# Antibody variants against an InsJ-like helix-turn-helix domain

The target is the insertion element IS150 protein InsJ-like helix-turn-helix domain-containing protein from Coriobacteriales.

Target sequence: MPVMKGETRNSYPFETKMSAVKAHVEDGMTSAEAMKAYGIKSKSAFFRWCATYRDEGEDSLKPRKRGRPPKKRQ

Starting antibody Fv, with heavy (HC) and light (LC) chains each numbered sequentially: VH: QVQLVQSGAEVKKPGSSVKVSCKASGGTSNEVAYHWVRQAPGQGLEWMGIIIQIDGSTDYNQRFKGRVTITADESTSTAYMELSSLRSEDTAVYYCARAPVYLRTLDGIIWGQGTLVTVSS VL: DIVMTQTPLSLSVTPGQPASISCRSSQSLIESDGVNILHWYLQKPGQSPQLLIYEASNRASGVPDRFSGSGSGTDFTLKISRVEAEDVGVYYCMQELESPYTFGQGTKLEIK

Computed backbone of the complex, before any changes:
């Protein structure tokens, strides 16, 4: 299916994002290894997920509800 | 304030290699990435690759496959870019840029002053 | 590779007047969480690039509010509401969605 205007280009299931993040943050895979293993293409997205996970836990990787901004680490 | 200071200009012959250093001073975090970007005279910016300091992960622009190696030495807060098999079209200013990782934002990226590498016969 | 196309490539502006620079990508820059991974840099004459706008619309620290970014997907715009002499230089858009990261060709801004 072609990518429609407004759709995300690299959509990932929650389990894929969570597994990739945990592989890097908890299990000691390098960021490159984790991204390759789970098919993650955007390094900036991946590190943002890692940062958010470290701050807020597993729920942070689910799609954000409208009007609730993500927390930022000091 | 973190500052990046790059090694000085170099004149190289075709077929040789160059290694440019990029030293960060005033920073304490190792949760950073170093990018290398070059700019040929009168031309735009070209991304060469990245290293994630904390785990050593690299990713390279495939245009340079086999010729570019990016490394980092945490103990000296210095990143390096080595370009081998130099050709005249590699004449450029080579920049390093240091960005935080594990943050949601690119805000906080800093650039070195650039290193002119001239490749001539 | 994602191709980034800037228009115009050169822009001459009277001081105090607005300026607008367009950037188009060959593929959508929206990552899975809805963020556009598109950045704007300024390279002043003889200087290194400096970040102006990240993720399409966020001003970097210390950047005056006369600079704004907008757009989504494949079409992005940088606007300067009132151009000042210190704004001269070359403006680049850059995508950081997928390796290799790529820049537009640059837009040279001059004061006339």
């Amino acid at each position: 299916m072609p990518v429609m205007k407004g759709e995300t280009r690299n959509s990932y299931p929650f389990e894929t994002k969570m597994s990739a993040v945990k592989a890097h943050v908890e299990d000691g895979m390098t960021s490159a290894e984790a991204m390759k293993a789970y098919g993650i293409k955007s390094k900036s997205a991946f590190f943002r997920w890692c940062a958010t996970y470290r701050d807020e836990g597993e729920d942070s990787l689910k799609p954000r509800k409208r009007g609730r901004p993500p927390k930022k680490r000091q | 304030q973190v500052q990046l200071v790059q090694s000085g200009a170099e004149v190289k012959k075709p077929g040789s290699s160059v290694k440019v250093s990029c030293k960060a001073s005033g920073g304490t975090s190792n949760e950073v990435a170093y990018h290398w970007v070059r700019q040929a005279p009168g031309q735009g910016l070209e991304w060469m690759g990245i290293i994630i300091q904390i785990d050593g992960s690299t990713d390279y622009n495939q245009r340079f496959k086999g010729r570019v190696t990016i490394t980092a030495d945490e103990s000296t807060s210095t990143a390096y870019m080595e370009l081998s098999s130099l050709r005249s079209e590699d004449t450029a200013v080579y920049y390093c840029a240091r960005a935080p990782v594990y943050l949601r934002t690119l805000d906080g990226i800093i650039w070195g002053q650039g290193t002119l590498v001239t490749v001539s016969s | 590779d994602i191709v980034m196309t800037q228009t115009p490539l050169s822009l001459s502006v009277t001081p105090g007047q607005p300026a607008s620079i367009s950037c188009r990508s060959s593929q959508s820059l929206i990552e899975s969480d809805g963020v556009n991974i598109l950045h704007w840099y300024l390279q002043k004459p003889g200087q290194s690039p400096q970040l102006l706008i990240y993720e399409a619309s966020n001003r970097a620290s210390g950047v005056p509010d006369r600079f704004s970014g907008s757009g989504s997907g494949t079409d992005f715009t940088l606007k300067i509401s009132r151009v000042e002499a210190e704004d001269v230089g070359v403006y680049y858009c850059m995508q950081e969605l997928e390796s290799p990261y790529t820049f537009g060709q640059g837009t040279k801004l001059e004061i006339k």

All structures and binding effects described here are computed predictions, and none has been measured experimentally.

1. The first step combines HC D55->N in CDR-H2 with HC V101->I in CDR-H3. The aspartate rests against target T30 and hydrogen-bonds to target S31, while the valine lies on target F47. The calculation disfavors the pair, so the starting design remains the running best. The variant cannot be placed reliably on the target. Either the lost charge or the added bulk could be responsible.

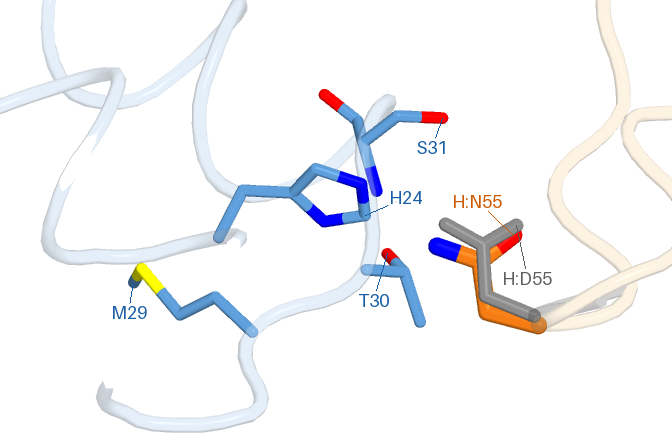
HC D55->N overlaid on the earlier pose, with the old side chain gray, the new one orange, and target H24, M29, T30 and S31 blue. Each close-up shows one of several predicted models, with close polar atoms joined by dashes; the discussion ignores those that don't recur across predictions.

2. LC E98->L replaces a CDR-L3 glutamate that forms a salt bridge with target R9. This mutation is favored and enters the running best. The leucine lies against target K41, the antibody shifts, and HC R104 leaves target P70. Lysine has a long hydrocarbon stem, and covering it may be worth more here than the original charge pair.

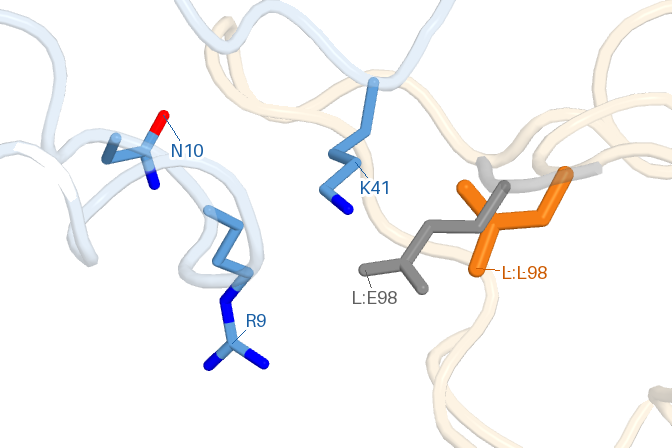
LC E98->L with target R9, N10 and K41.

3. HC L103->S changes a CDR-H3 leucine that only grazes target Q74. The calculation favors the serine, which is carried forward. It makes marginal contact with target A51, and neighboring HC R104 gains a salt bridge to target E56. The benefit may be indirect, with the smaller residue letting the loop present its arginine better.

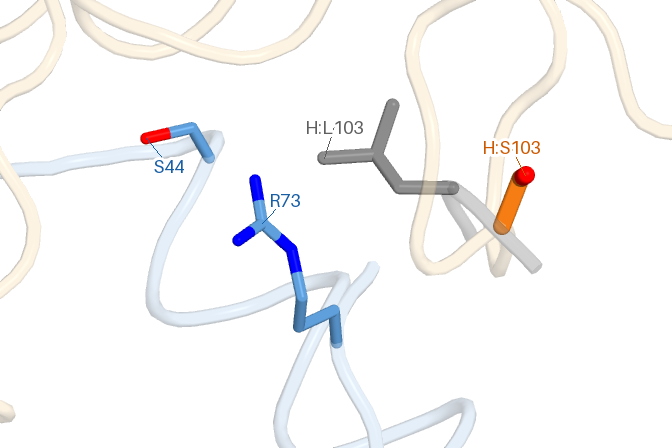
HC L103->S with target S44 and R73.

4. In CDR-L1, LC I30->P replaces an isoleucine in faint contact with target T8. The calculation has no clear preference, and the running best keeps isoleucine. Proline brushes target N10. LC V35 gains packing against target R48, and LC E96 and LC L97 gain backbone hydrogen bonds to target S44 and S42. Losses may offset these gains: HC D59 gives up its salt bridge to target K43, and LC S32 leaves target Y12.

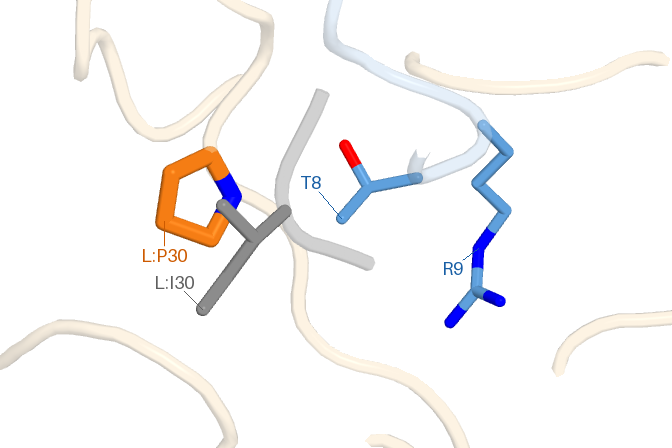
LC I30->P beside target T8 and R9.

5. This step pairs LC V35->I in CDR-L1 with LC L98->Y in CDR-L3. The valine scarcely reaches target R48, and the leucine rests on target K41. The pair is favored, and both mutations join the running best. Isoleucine now packs against target R48, while tyrosine keeps the K41 contact and hydrogen-bonds to target N10. LC L97 also gains a backbone hydrogen bond to target S42. Longer reach plausibly helps at both sites, though their contributions cannot be separated.

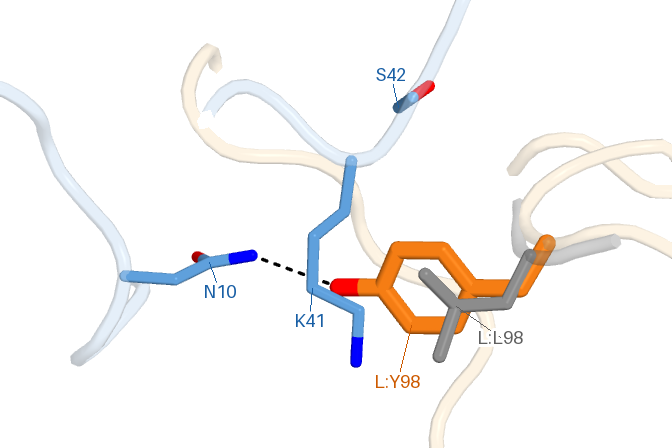
LC L98->Y with target N10, K41 and S42.

6. HC D55->S and LC D33->S each shorten an aspartate. The first contacts target T30 and S31. The second, in CDR-L1, forms salt bridges with target K17 and R48 and a hydrogen bond with target W49. The calculation strongly disfavors the combination, which is dropped. No dependable binding pose emerges. Serine cannot balance the basic K17 and R48, a likely cost, although the HC mutation may also contribute.

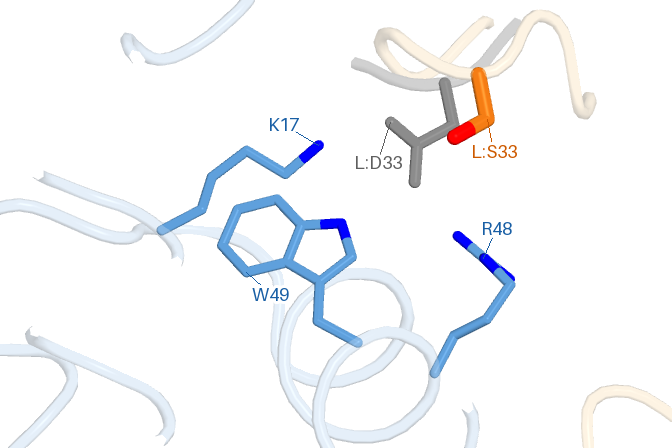
LC D33->S overlaid on the earlier pose, with target K17, R48 and W49.

7. HC Y102->F in CDR-H3 accompanies LC S32->L in CDR-L1. The tyrosine hydrogen-bonds to target H24 and nestles against H24, F47, C50, A51 and R54, while the serine touches target N10 and Y12. This variant is strongly disfavored and set aside. Phenylalanine retains target F47, C50 and R54 but loses H24 and A51, and leucine finds no stable partner. HC packing against target A32 and K43 also falls away. The missing hydroxyl, a poor fit for the larger leucine, or both could explain the result.

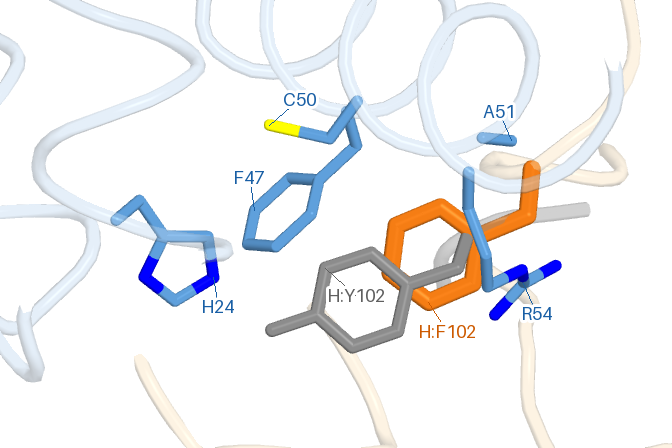
HC Y102->F among target H24, F47, C50, A51 and R54.

8. LC S28->I alters a CDR-L1 serine with no lasting target contact. The outcome is essentially unchanged, and serine stays. Isoleucine also fails to engage the target, and HC I50 loses its packing against target K43. Position 28 probably lies too far from the target for extra hydrophobic surface to help.

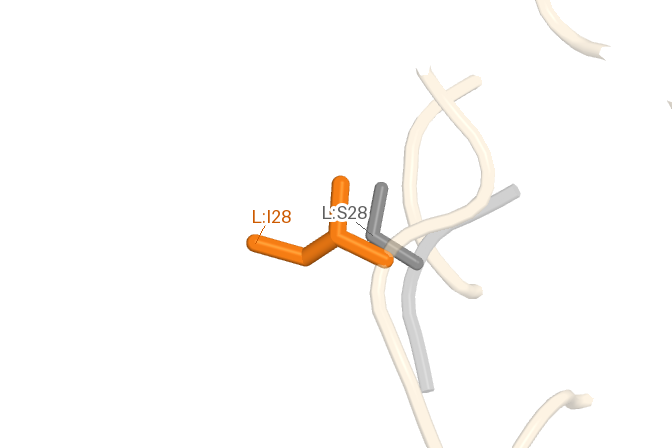
LC S28->I, with no target residue near enough to draw.

9. LC I30->E and LC E31->D change adjacent CDR-L1 residues. The isoleucine skims target N10, and the glutamate forms a salt bridge with target R48. Favored by the calculation, this variant becomes the running best. LC D31 keeps the bridge, while LC E30 has no persistent contact. The HC I50 contact with target K43 and the LC L97 backbone bond to target S42 are lost. The contacts do not explain the gain, though extra negative charge may suit this basic target.

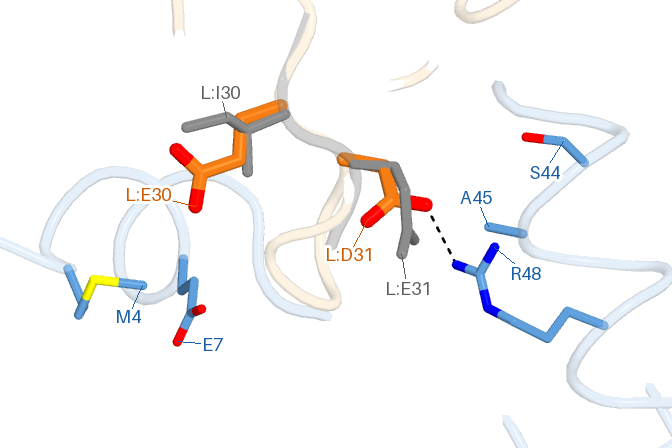
LC I30->E and LC E31->D with target M4, E7, S44, A45 and R48.

10. HC Y102->F now comes with LC D31->W. The tyrosine spans the target patch around H24 and F47, and the aspartate pairs with target R48. The calculation disfavors this variant by a wide margin, and neither mutation is kept. Its position on the target is uncertain. Tryptophan puts a bulky neutral ring in place of a charge partner, which may compound the loss of the tyrosine hydroxyl.

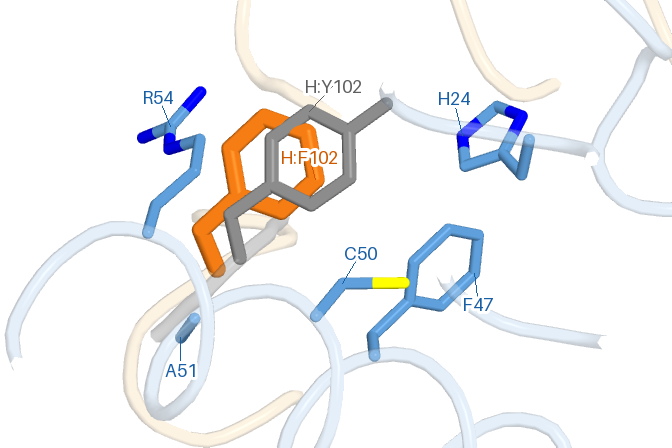
HC Y102->F overlaid on the earlier pose, with target H24, F47, C50, A51 and R54.

11. LC Y101->R replaces a CDR-L3 tyrosine that lightly touches target K43. The mutation is strongly disfavored, leaving the running best as it is. No reliable complex is predicted. Arginine might repel the lysine, or the aromatic ring might be needed to support the antibody's own loops.

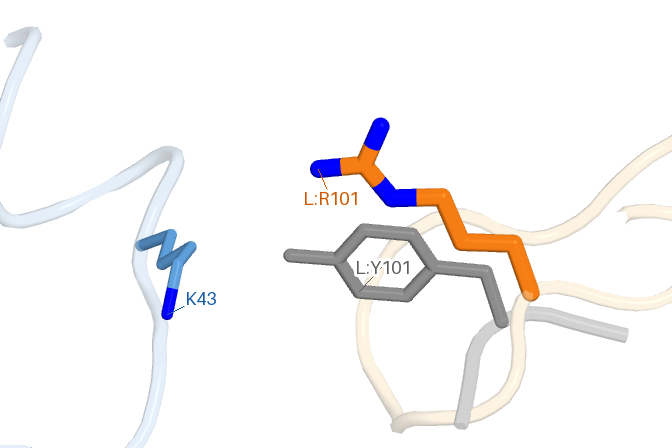
LC Y101->R beside target K43.

12. HC Y102->I changes only the tyrosine that bonds to target H24 and covers F47, C50, A51 and R54. The calculation strongly disfavors it, and tyrosine is retained. Isoleucine merely grazes target A51 and R54. HC E31 loses its salt bridge to target R54, although HC I50 regains contact with target K43. A shorter aliphatic side chain apparently cannot replace the broad ring and its polar tip.

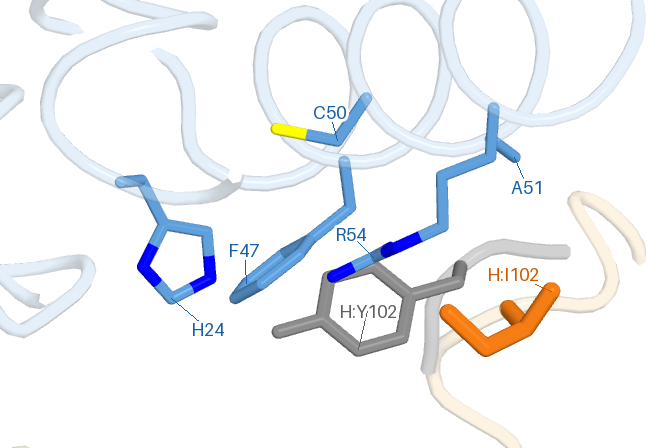
HC Y102->I with target H24, F47, C50, A51 and R54.

13. HC Y102->T is combined with LC L97->N in CDR-L3. The tyrosine occupies the same target patch, while the leucine just reaches target K41 and S42. This pair is heavily disfavored and is not adopted. The prediction settles on no trustworthy pose. Threonine is probably too small to span the patch, but the asparagine's share of the effect is unknown.

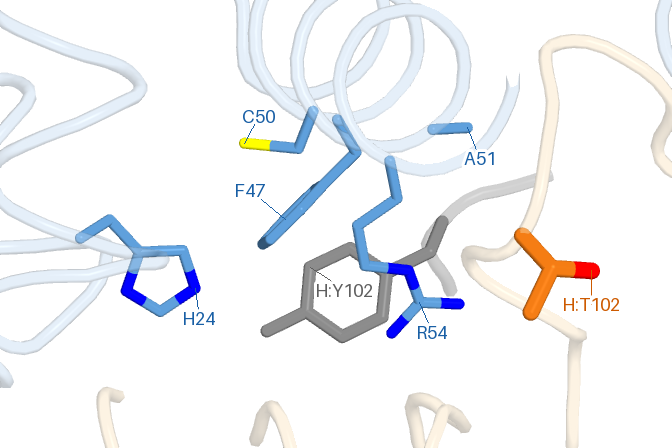
HC Y102->T overlaid on the earlier pose, with target H24, F47, C50, A51 and R54.

14. HC R104->E reverses the charge of a CDR-H3 residue that lies against target T52 and forms salt bridges with target D55 and E56. The calculation rates the two designs about equally, so arginine stays. Glutamate keeps the T52 contact without the bridges, and LC I37 gains packing against target S44. These bridges may contribute little, as is common for charge pairs exposed to water.

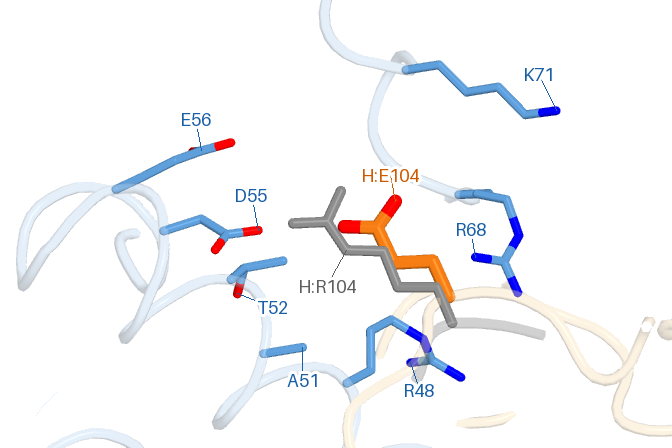
HC R104->E with nearby target residues including R48, T52, D55 and E56.

15. HC I52->N in CDR-H2 is paired with LC I37->G in CDR-L1. The HC isoleucine sits on target F47, and the LC isoleucine brushes target S44 and R48. Strongly disfavored, the pair is discarded. Asparagine only skims target S31 and F47, and glycine holds no contact. HC S57 also disengages from target A32, and HC D59 stops packing against target K43. Losing hydrophobic bulk at either site may loosen the surrounding interface.

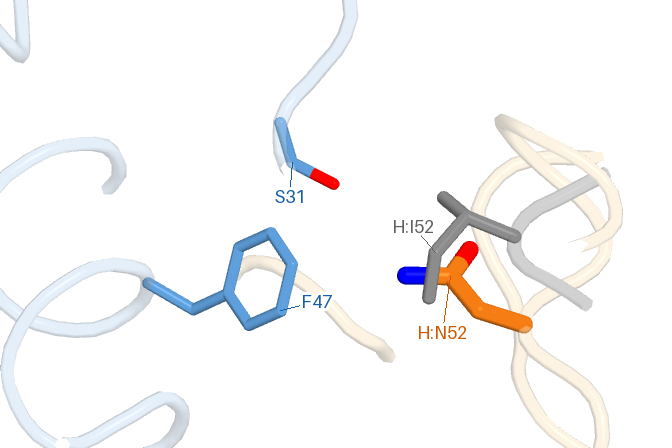
HC I52->N with target S31 and F47.

16. LC Y101->V puts a small nonpolar residue in place of the tyrosine at the edge of target K43. The calculation strongly disfavors it, and the running best is unchanged. Valine makes no sustained contact, and packing is lost between HC S57 and target A32, HC D59 and target K43, and LC Y98 and target K41. Since neutral valine and charged arginine both fare badly, a structural role for the tyrosine is more plausible than repulsion alone.

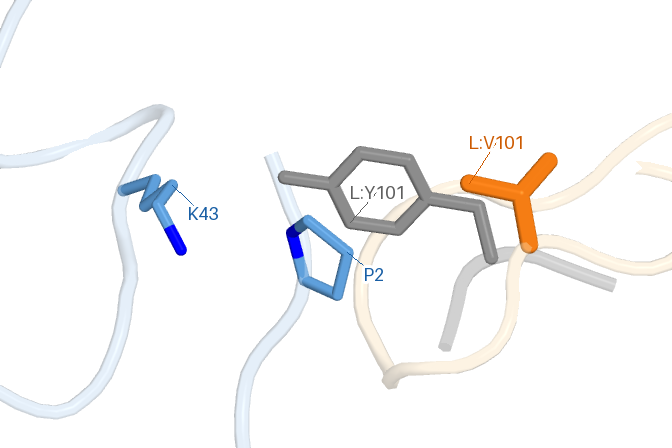
LC Y101->V with target P2 and K43.

17. HC Y102->V shortens the side chain that reaches across target H24, F47, C50, A51 and R54. The mutation is disfavored and left out. Valine settles against target F47 and R48. LC Y98 gains contact with target S42, while LC D33 loses its bridge to target K17. Reduced coverage again seems costly. The alternative packing may explain why the penalty is milder than with isoleucine.

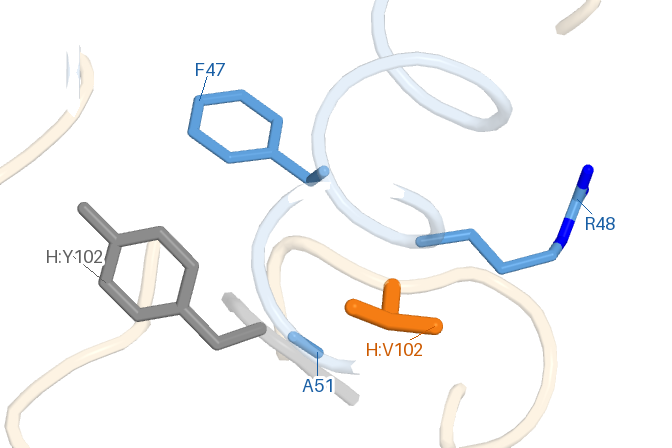
HC Y102->V with target F47, R48 and A51, the earlier antibody overlaid on the new pose.

18. LC L97->S replaces the CDR-L3 leucine in glancing contact with target K41 and S42. The calculation disfavors serine, so leucine remains. Serine touches the same residues just as lightly, and the contacts offer no explanation for the difference.

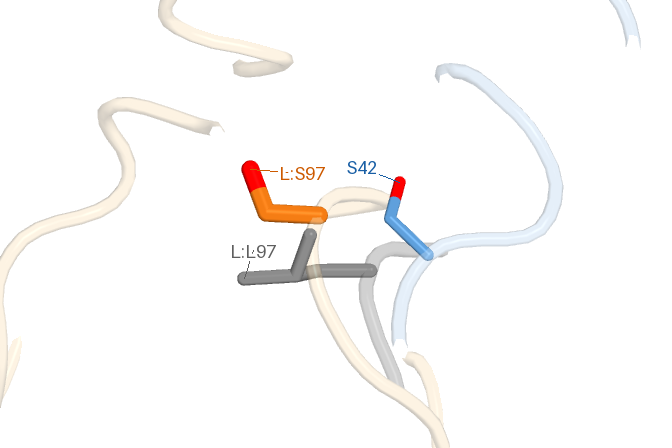
LC L97->S beside target S42.

The best design overall is the one from step 9, carrying HC L103->S, LC I30->E, LC E31->D, LC V35->I and LC E98->Y. The calculation strongly favors it over the start and predicts its interface with confidence.

Final sequence: VH: QVQLVQSGAEVKKPGSSVKVSCKASGGTSNEVAYHWVRQAPGQGLEWMGIIIQIDGSTDYNQRFKGRVTITADESTSTAYMELSSLRSEDTAVYYCARAPVYSRTLDGIIWGQGTLVTVSS VL: DIVMTQTPLSLSVTPGQPASISCRSSQSLEDSDGINILHWYLQKPGQSPQLLIYEASNRASGVPDRFSGSGSGTDFTLKISRVEAEDVGVYYCMQELYSPYTFGQGTKLEIK

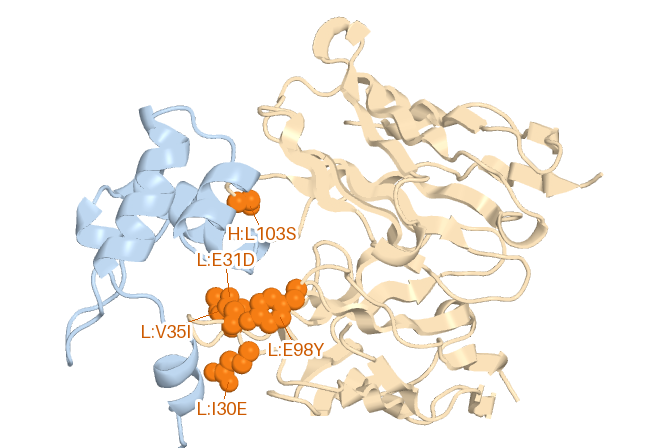
The final complex, with the target pale blue, the antibody pale orange, and side chains that differ from the start as orange spheres.

Against this target, the predictions favor a binder that covers the surface around target F47. Tyrosine at HC 102 is central, spanning that surface and hydrogen-bonding to target H24, with nonpolar HC I52 and HC V101 also resting on F47. Polar residues complete the modelled HC interface: HC D55 and HC S57 hydrogen-bond to target S31, while HC E31 and HC D59 pair with target R54 and K43.

Around target K17 and R48, the favored designs have an acidic CDR-L1, with aspartates at LC 31 and 33 and isoleucine at LC 35, although this evidence comes from paired mutations. At LC 98, leucine or tyrosine lying against target K41 is preferred to glutamate, and at HC 103 serine is preferred to leucine.

The predictions argue against aliphatic replacements for HC Y102 and, less directly, against removing the interface aspartates. They also favor keeping LC Y101 and LC L97, even though both make little target contact. The most apparent room for variation is at LC 28, LC 30 and HC 104, where the single mutations tried leave predicted binding about the same.